# Side-chain replacements in a nanobody designed against BolA

Target, the bacterial cell division protein BolA: MNPAADNPRMARIQAMLTQALAPTRLELVDDSHRHAGHAGARQGGHFTLRIAAPGFAGKRPLECHRMIYAALGELMQTDIHALSIDLLPDAAVDLE

Starting nanobody, numbered sequentially along the chain: QLQLVESGGGLVQAGGSLRLSCTASGFSILMGWFRQGPGKEREFVASINWSSDNTYYADSVKGRFTISRDNAKNTLYLQMNSLKSEDTAVYYCAAISGDRLTFSRDADGYDYWGKGTRVTVSS

Co-folded model of the target and the binder:
């Protein structure tokens, strides 16, 4: 879905989420230019993540957030400066 | 509306320690500390999620500062050890609005701010 071929940071994030969560839907957008709050400063990436995964079924949004943090691990220290998360509906889960 | 009130700032000698507190009027999924030194932009210091499982630190403070929170008291802490003159700044408590699923180390990613508490580290 999200073409990360020319963005190694996005590729690493997508790989870690895929490995840990096996998402059924995954969209990752690099918002760094659009959401940069510090002109001229490089602070790491600003990303919007839209995701659905089987492990989210029946879980509260805060718990899904925790699972995503755990999946990203060290990338939260190095590659991710800001992350907005949208939990997407799964076919097996109605409107959550 | 989330209200944030910092305390614990003051004058301390280099090598010393201080503990900052921030009392919040309610719950926030992500809270953090920022600081602004003389002639500098406001910079990220540390953040902590609602369950305290995930803490993040700026490289300049890693190993010396410890962020923690007490959800029963809605209070955020920053334990600052091995203080240096470079740590002199106004320290601000920050929080995101309630239910947003977000993480940020940028000031513009936080919705609520305290008025700050001054820390001065003398040689």
């Amino acid at each position: 879905m999200n073409p990360a071929a020319d963005n190694p940071r996005m590729a690493r994030i997508q790989a870690m989420l895929t490995q840990a969560l096996a998402p059924t839907r995954l969209e990752l957008v690099d918002d760094s230019h659009r959401h940069a709050g510090h002109a001229g400063a490089r602070q790491g990436g600003h990303f919007t993540l839209r995701i659905a995964a089987p492990g989210f079924a029946g879980k509260r949004p805060l718990e899904c957030h925790r699972m995503i943090y755990a999946a990203l691990g060290e990338l939260m220290q190095t590659d991710i400066h800001a992350l907005s998360i949208d939990l997407l509906p799964d076919a097996a889960v109605d409107l959550e | 509306q989330l209200q944030l009130v910092e305390s614990g700032g003051g004058l301390v000698q280099a090598g010393g320690s201080l503990r900052l507190s921030c009392t919040a009027s309610g719950f926030s999924i992500l809270m953090g500390w920022f600081r602004q030194g003389p002639g500098k932009e406001r910079e990220f210091v540390a953040s902590i999620n609602w369950s305290s499982d995930n803490t993040y630190y700026a490289d300049s403070v890693k190993g010396r500062f410890t962020i923690s929170r007490d959800n029963a008291k809605n209070t955020l802490y920053l334990q600052m050890n091995s203080l240096k003159s470079e740590d002199t700044a106004v320290y601000y408590c920050a929080a995101i609005s309630g239910d947003r699923l977000t993480f940020s180390r940028d000031a513009d990613g936080y919705d609520y701010w305290g008025k700050g508490t001054r820390v001065t580290v003398s040689s």

All structures and binding outcomes here were predicted by computer rather than measured.

## D53S+D108G

Binder D53 formed a salt bridge with target R66, while binder D108 only grazed target H35. Variant D53S+D108G behaved as a compromised binder in the prediction. It had no reliable pose, and although the missing charge opposite R66 was a plausible cause, either replacement could have contributed.

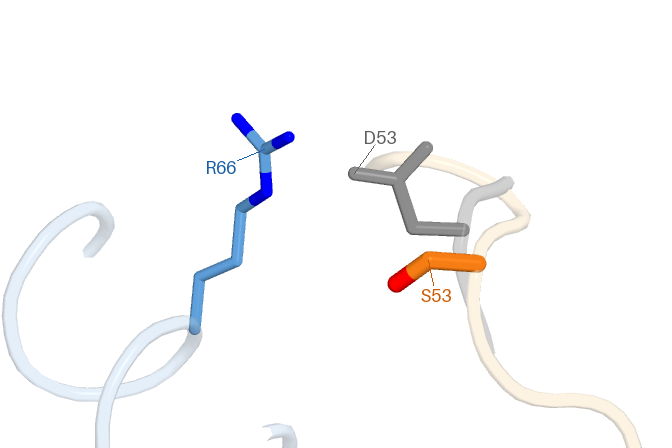
D53S is shown by target R66, with the old side chain gray, the new one orange and target residues blue. In every panel, a dashed line is a polar contact in that particular model; the description keeps to bonds found in a majority of the models.

## D53G

This replacement removed only the aspartate paired with target R66. Versus the parent, still the starting design, D53G was predicted to be the weaker binder. Its placement was uncertain, but the result suggested that the salt bridge mattered in this parent.

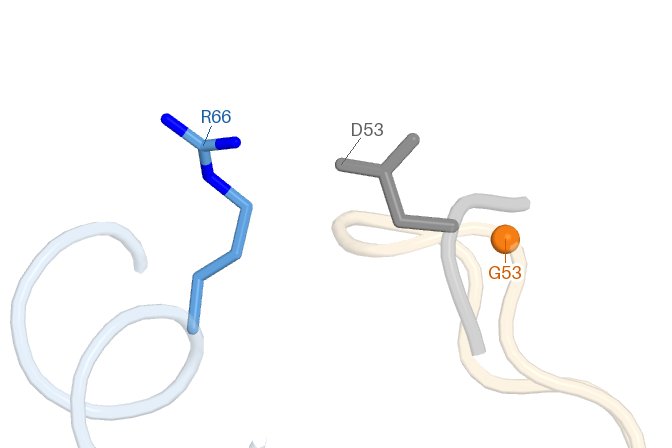
D53G is shown by target R66.

## L101I

Binder L101 lay against target P61, H65, I85 and L87, and its backbone hydrogen-bonded to that of I85. Computationally, the binder carrying L101I bound less favorably than the parent. No dependable structure emerged. Isoleucine branches closer to the backbone, which may have spoiled the fit.

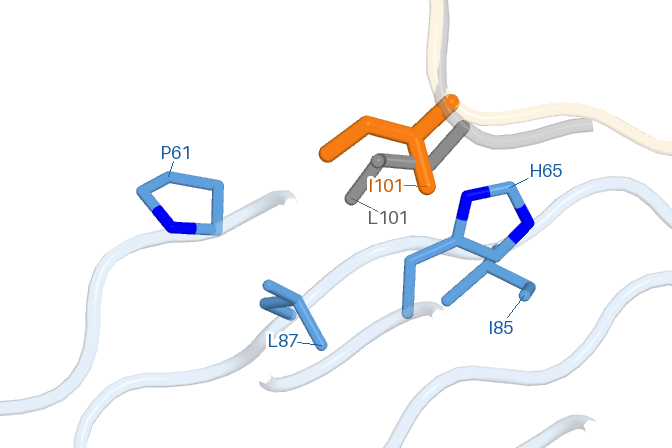
L101I is shown with target P61, H65, I85 and L87.

## S51D+D53G

Binder S51 brushed target R66, the salt-bridge partner of binder D53. Introduced together, S51D+D53G were neutral for predicted binding and were not kept. D51 now packed against R66 and took over the salt bridge, while G53 made no lasting contact and binder N54 left target Y69. Since D53G alone had fared worse, the relocated charge probably compensated.

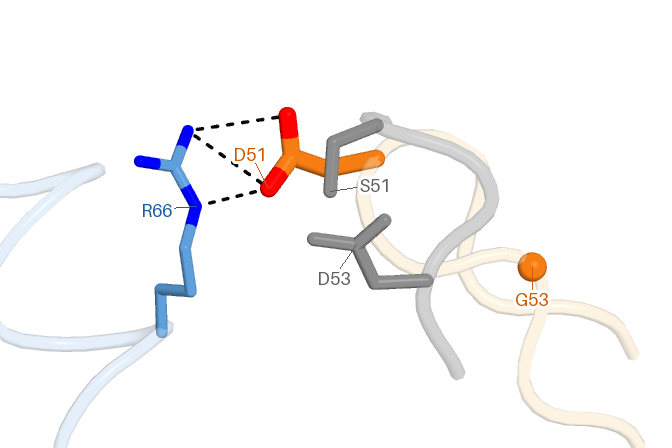
S51D+D53G is shown by target R66.

## N54W

Binder N54 rested on target Y69. Variant N54W was modelled as equivalent to the parent, which was retained. The tryptophan reached target Y69 and A70, and binder S104 gained packing on target A82, but binder L101 lost its packing on target I85. Gains and losses may have cancelled.

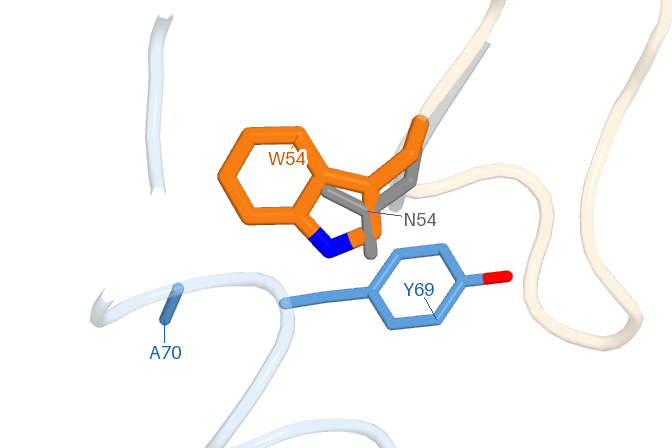
N54W is shown with target Y69 and A70.

## F103I

Binder F103 nestled among target Y69, M76, I80 and H81, with a main-chain hydrogen bond to target L83. Versus the parent, F103I was predicted to be much the weaker binder. It could not be placed reliably. The shorter isoleucine probably failed to fill the space occupied by the ring.

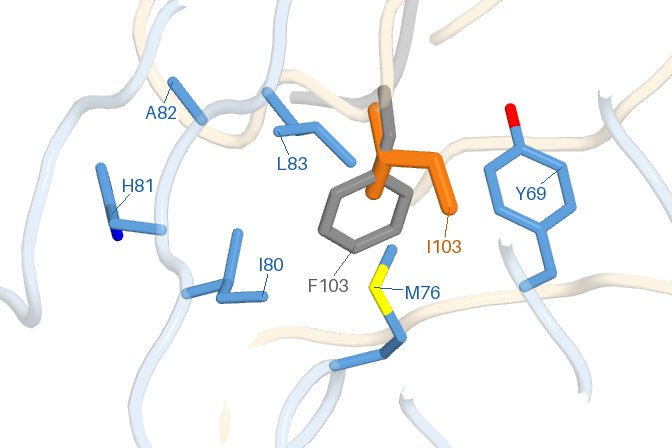
F103I is shown with target Y69, M76, I80, H81, A82 and L83.

## F103V

Valine replaced the same ring between target Y69, M76, I80 and H81. Computationally, this variant bound unfavorably compared with the parent. Its pose was also unresolved. Lost aromatic packing was again a likely cause, though it did not explain why valine cost less than isoleucine.

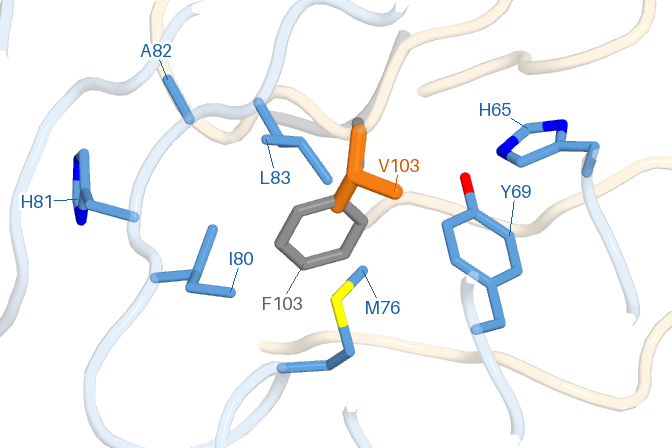
F103V is shown with target H65, Y69, M76, I80, H81, A82 and L83.

## R105I

Binder R105 hydrogen-bonded to the backbone of target I80, and engaged target H81 through packing and main-chain hydrogen bonds. Introduced into the parent, R105I was a large setback for predicted binding. No trustworthy pose resulted. Exposed loop carbonyls suit hydrogen-bond donors, and isoleucine's lack of a side-chain donor probably mattered.

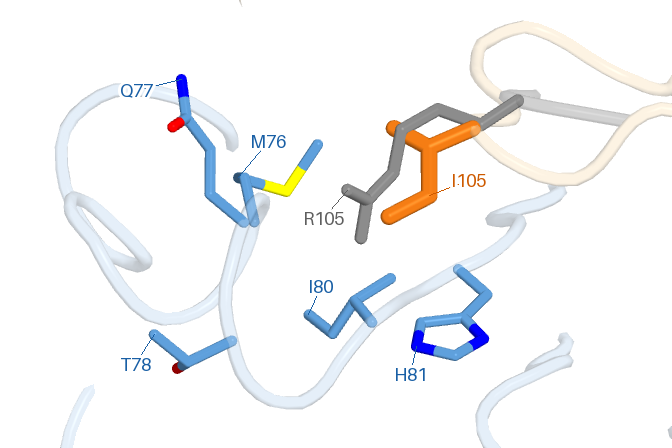
R105I is shown with target M76, Q77, T78, I80 and H81.

## R105M

Methionine took the place of the arginine that held target I80 and H81. Variant R105M behaved as a severely compromised binder in the prediction. Its position on BolA was uncertain. Methionine is long and flexible, so the result pointed to a need for arginine's charged, hydrogen-bonding tip.

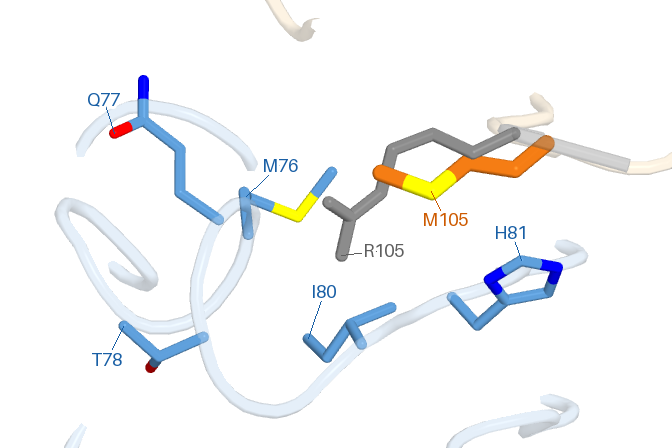
R105M is shown with target M76, Q77, T78, I80 and H81.

## S104F+R105L

Binder S104 lightly touched target H81 and A82, while binder R105 bonded to target I80 and H81. Versus the parent, S104F+R105L was expected to be a far weaker binder. It lacked a credible pose. Losing arginine could have been enough, and the effect of S104F was not isolated.

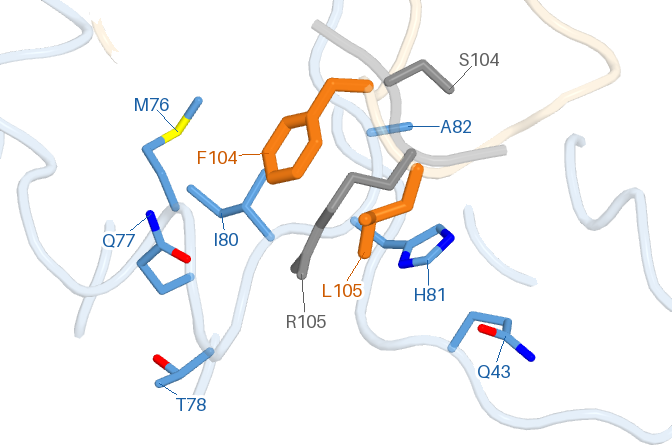
S104F+R105L is laid onto the parent's pose, with target Q43, M76, Q77, T78, I80, H81 and A82.

## N49L+L101Y

Binder N49 contacted target Y69, and binder L101 lay across target P61, H65, I85 and L87. Computationally, the binder carrying N49L+L101Y bound more favorably than the parent, and it became the new parent.

L49 still met Y69, while Y101 packed on P61 and H65 and kept the backbone bond to I85. Binder W50 gained contact with target Y69, as did binder T102 with target S84. The salt bridge from binder D53 disappeared, and binder I29 and N54 left target H65 and Y69, respectively. Leucine may have suited the Y69 ring, and tyrosine the proline and histidine rings, but neither replacement was tested alone.

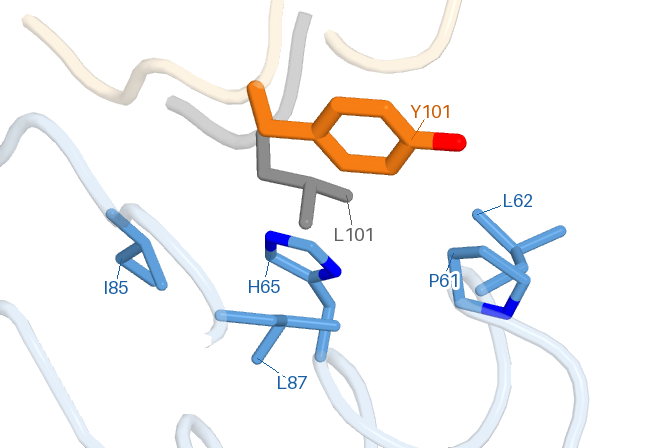
L101Y is shown with target P61, L62, H65, I85 and L87.

## T102R

Binder T102 sat against S84 on a target strand. Introduced into this binder, T102R was an improvement for predicted binding and was carried forward. The arginine only skimmed target Y69, L83 and S84, so the contacts did not explain the gain.

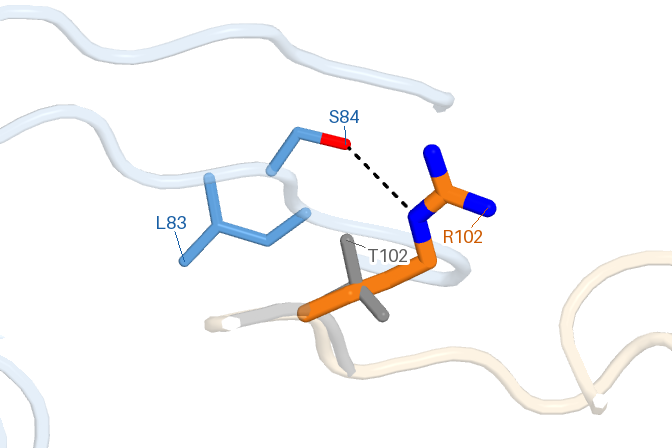
T102R is shown with target L83 and S84.

## Y101R

Binder Y101 covered target P61 and H65 and paired with the backbone of target I85. Variant Y101R was modelled as a compromised binder relative to the new parent. Arginine preserved the backbone bond but lost the packing, suggesting that side-chain contact with this helix was important.

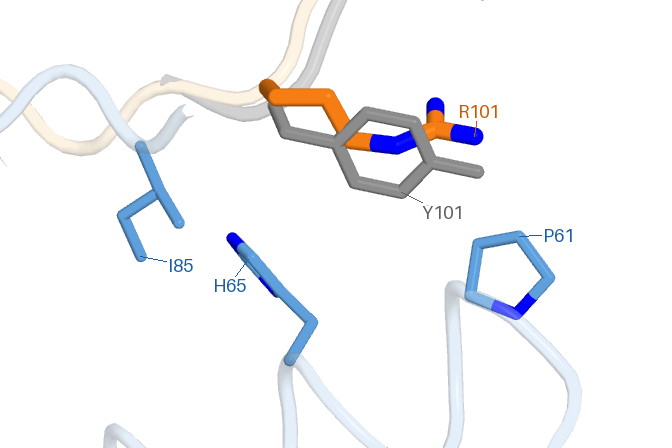
Y101R is shown with target P61, H65 and I85.

## F103R

In this parent, binder F103 touched target Y69, M76 and H81 and bonded to the backbone of target L83. Versus the parent, F103R was predicted to be by far the weaker binder. The nanobody adopted a different pose, with R103 hydrogen-bonding to the backbones of target Q43, I80 and H81 and leaning on Q77 and H81. These contacts apparently could not substitute for a ring in a largely hydrophobic site.

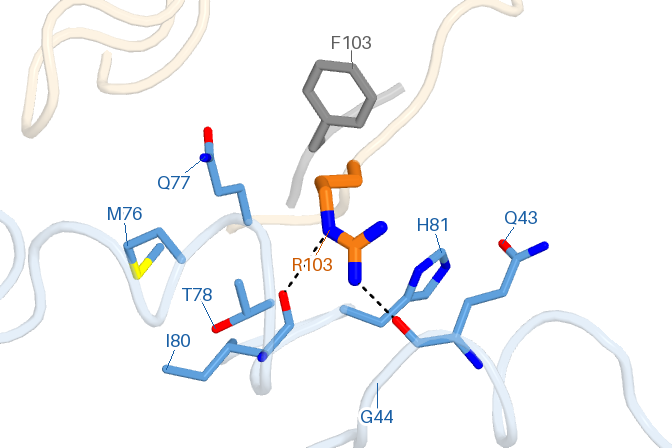
F103R is shown with the parent laid onto the new pose, beside target Q43, G44, M76, Q77, T78, I80 and H81.

## L49I+Y101W

Binder L49 rested on target Y69, and binder Y101 on target P61 and H65. Computationally, L49I+Y101W bound less well than the parent. Both new residues kept those contacts and W101 added target L62, but binder W50 lost target H65 and binder F103 lost target Y69. The altered shapes may have disturbed their neighbors, though the two effects could not be separated.

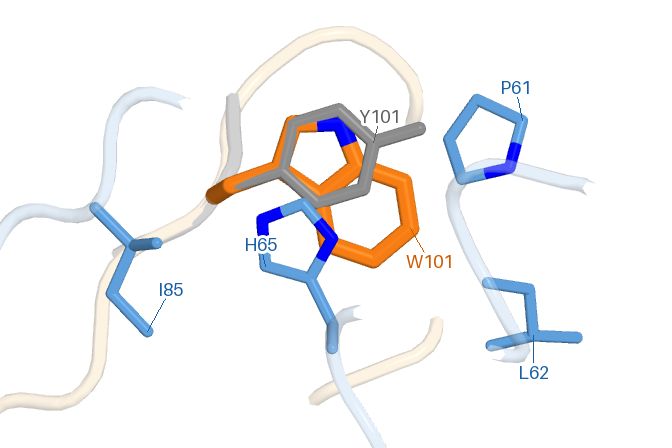
Y101W is shown with target P61, L62, H65 and I85.

## S104I

Binder S104 made only glancing contact with target H81 and A82. Introduced into the parent, S104I was a major setback for predicted binding. No reliable pose was found. A bulkier, branched residue between binder F103 and R105 may have crowded the interface or distorted the loop.

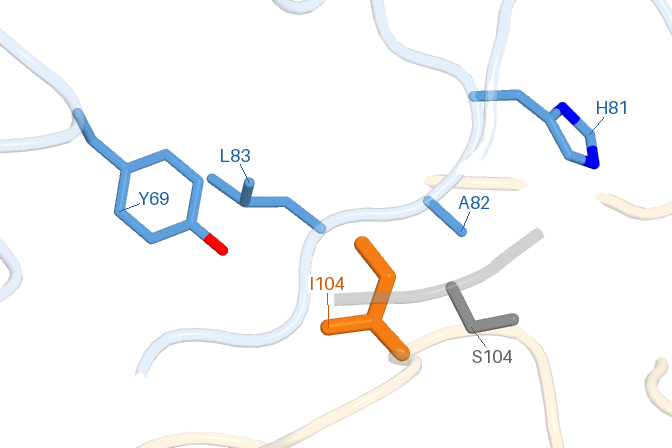
S104I is shown with target Y69, H81, A82 and L83.

## F103K

Lysine replaced the ring that met target Y69, M76 and H81. Variant F103K behaved as a heavily compromised binder in the prediction. It could not be positioned with confidence. As with the other replacements here, loss of aromatic packing was the likely cause, perhaps compounded by charge.

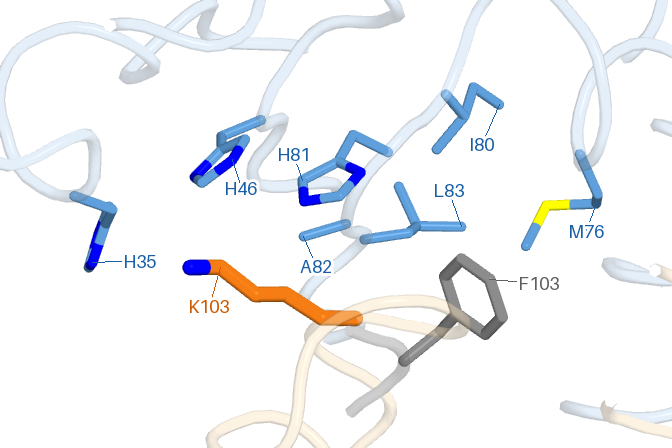
F103K is shown with target H35, H46, M76, I80, H81, A82 and L83.

## Y101Q

Glutamine replaced the tyrosine lying over target P61 and H65. Versus the parent, Y101Q was expected to be the weaker binder. Q101 hydrogen-bonded to H65, packed on H65 and target I85, and kept the backbone bond. However, it left P61, and binder W50 lost H65. The added hydrogen bond seemingly did not repay the lost packing.

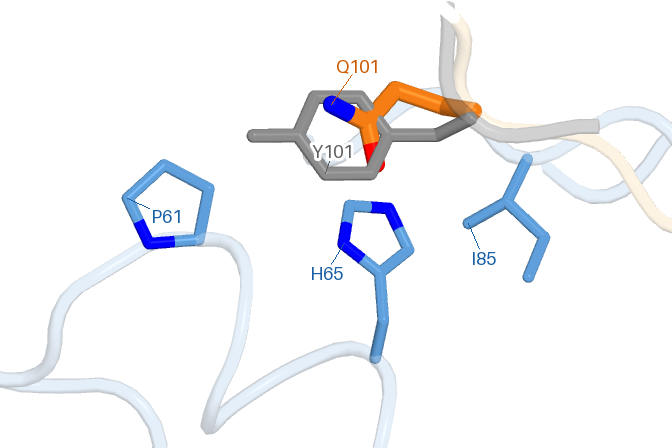
Y101Q is shown with target P61, H65 and I85.

## I29F

Binder I29 leaned on target L62. Computationally, the binder carrying I29F bound favorably compared with the parent, and the replacement was kept. F29 spanned target L62 and Y69, and the backbones of binder Y101 and F103 gained hydrogen bonds to Y69. Binder W50 lost target H65 and Y69, and Y101 lost its backbone bond to target I85. The larger ring may have helped hold Y69 against the binder loop.

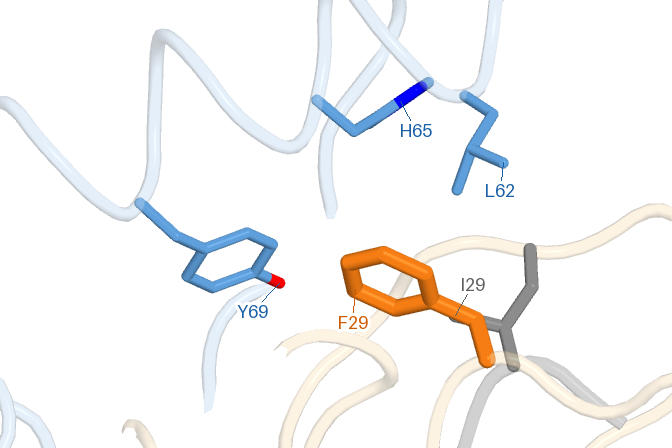
I29F is shown with target L62, H65 and Y69.

## The final design: I29F+N49L+L101Y+T102R

The best variant had a confidently modelled interface and was predicted to bind far better than the starting design.

Its sequence: QLQLVESGGGLVQAGGSLRLSCTASGFSFLMGWFRQGPGKEREFVASILWSSDNTYYADSVKGRFTISRDNAKNTLYLQMNSLKSEDTAVYYCAAISGDRYRFSRDADGYDYWGKGTRVTVSS

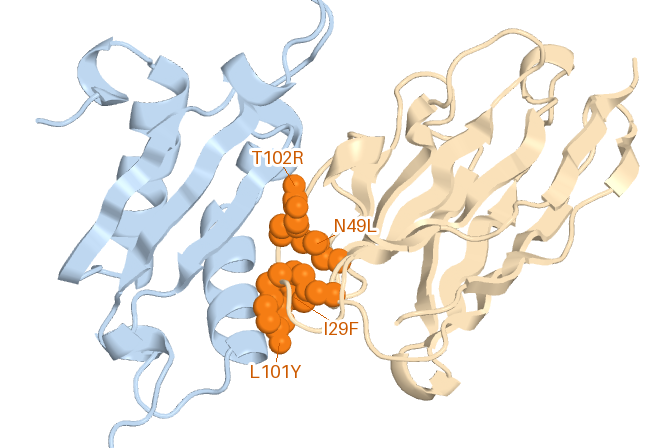
The final complex is shown with the target pale blue, the binder pale orange and the side chains that differ from the start as orange spheres.

## What BolA wanted from a binder

The predictions favored a nanobody that engaged both the target helix bearing P61, L62, H65 and Y69 and the loop and strand around target H81 and L83. Binder positions 103 to 105 were the least tolerant. They called for phenylalanine at 103 against target Y69, M76 and H81, a small serine at 104, and arginine at 105 to hydrogen-bond to the target backbone, at M76 in the final design.

Along the helix, the predictions preferred phenylalanine at binder position 29 and the combination of leucine at 49 with tyrosine at 101. Arginine at 102 also helped, for unclear reasons. An aspartate near target R66 appeared useful early, but the final interface lacked that salt bridge. Binder W50, T55, Y56 and D106 also contacted the target but were never varied.

The predictions argued against aliphatic or positively charged replacements at binder position 103, branched bulk at 104, hydrophobic residues at 105, and isoleucine or flexible polar side chains at 101.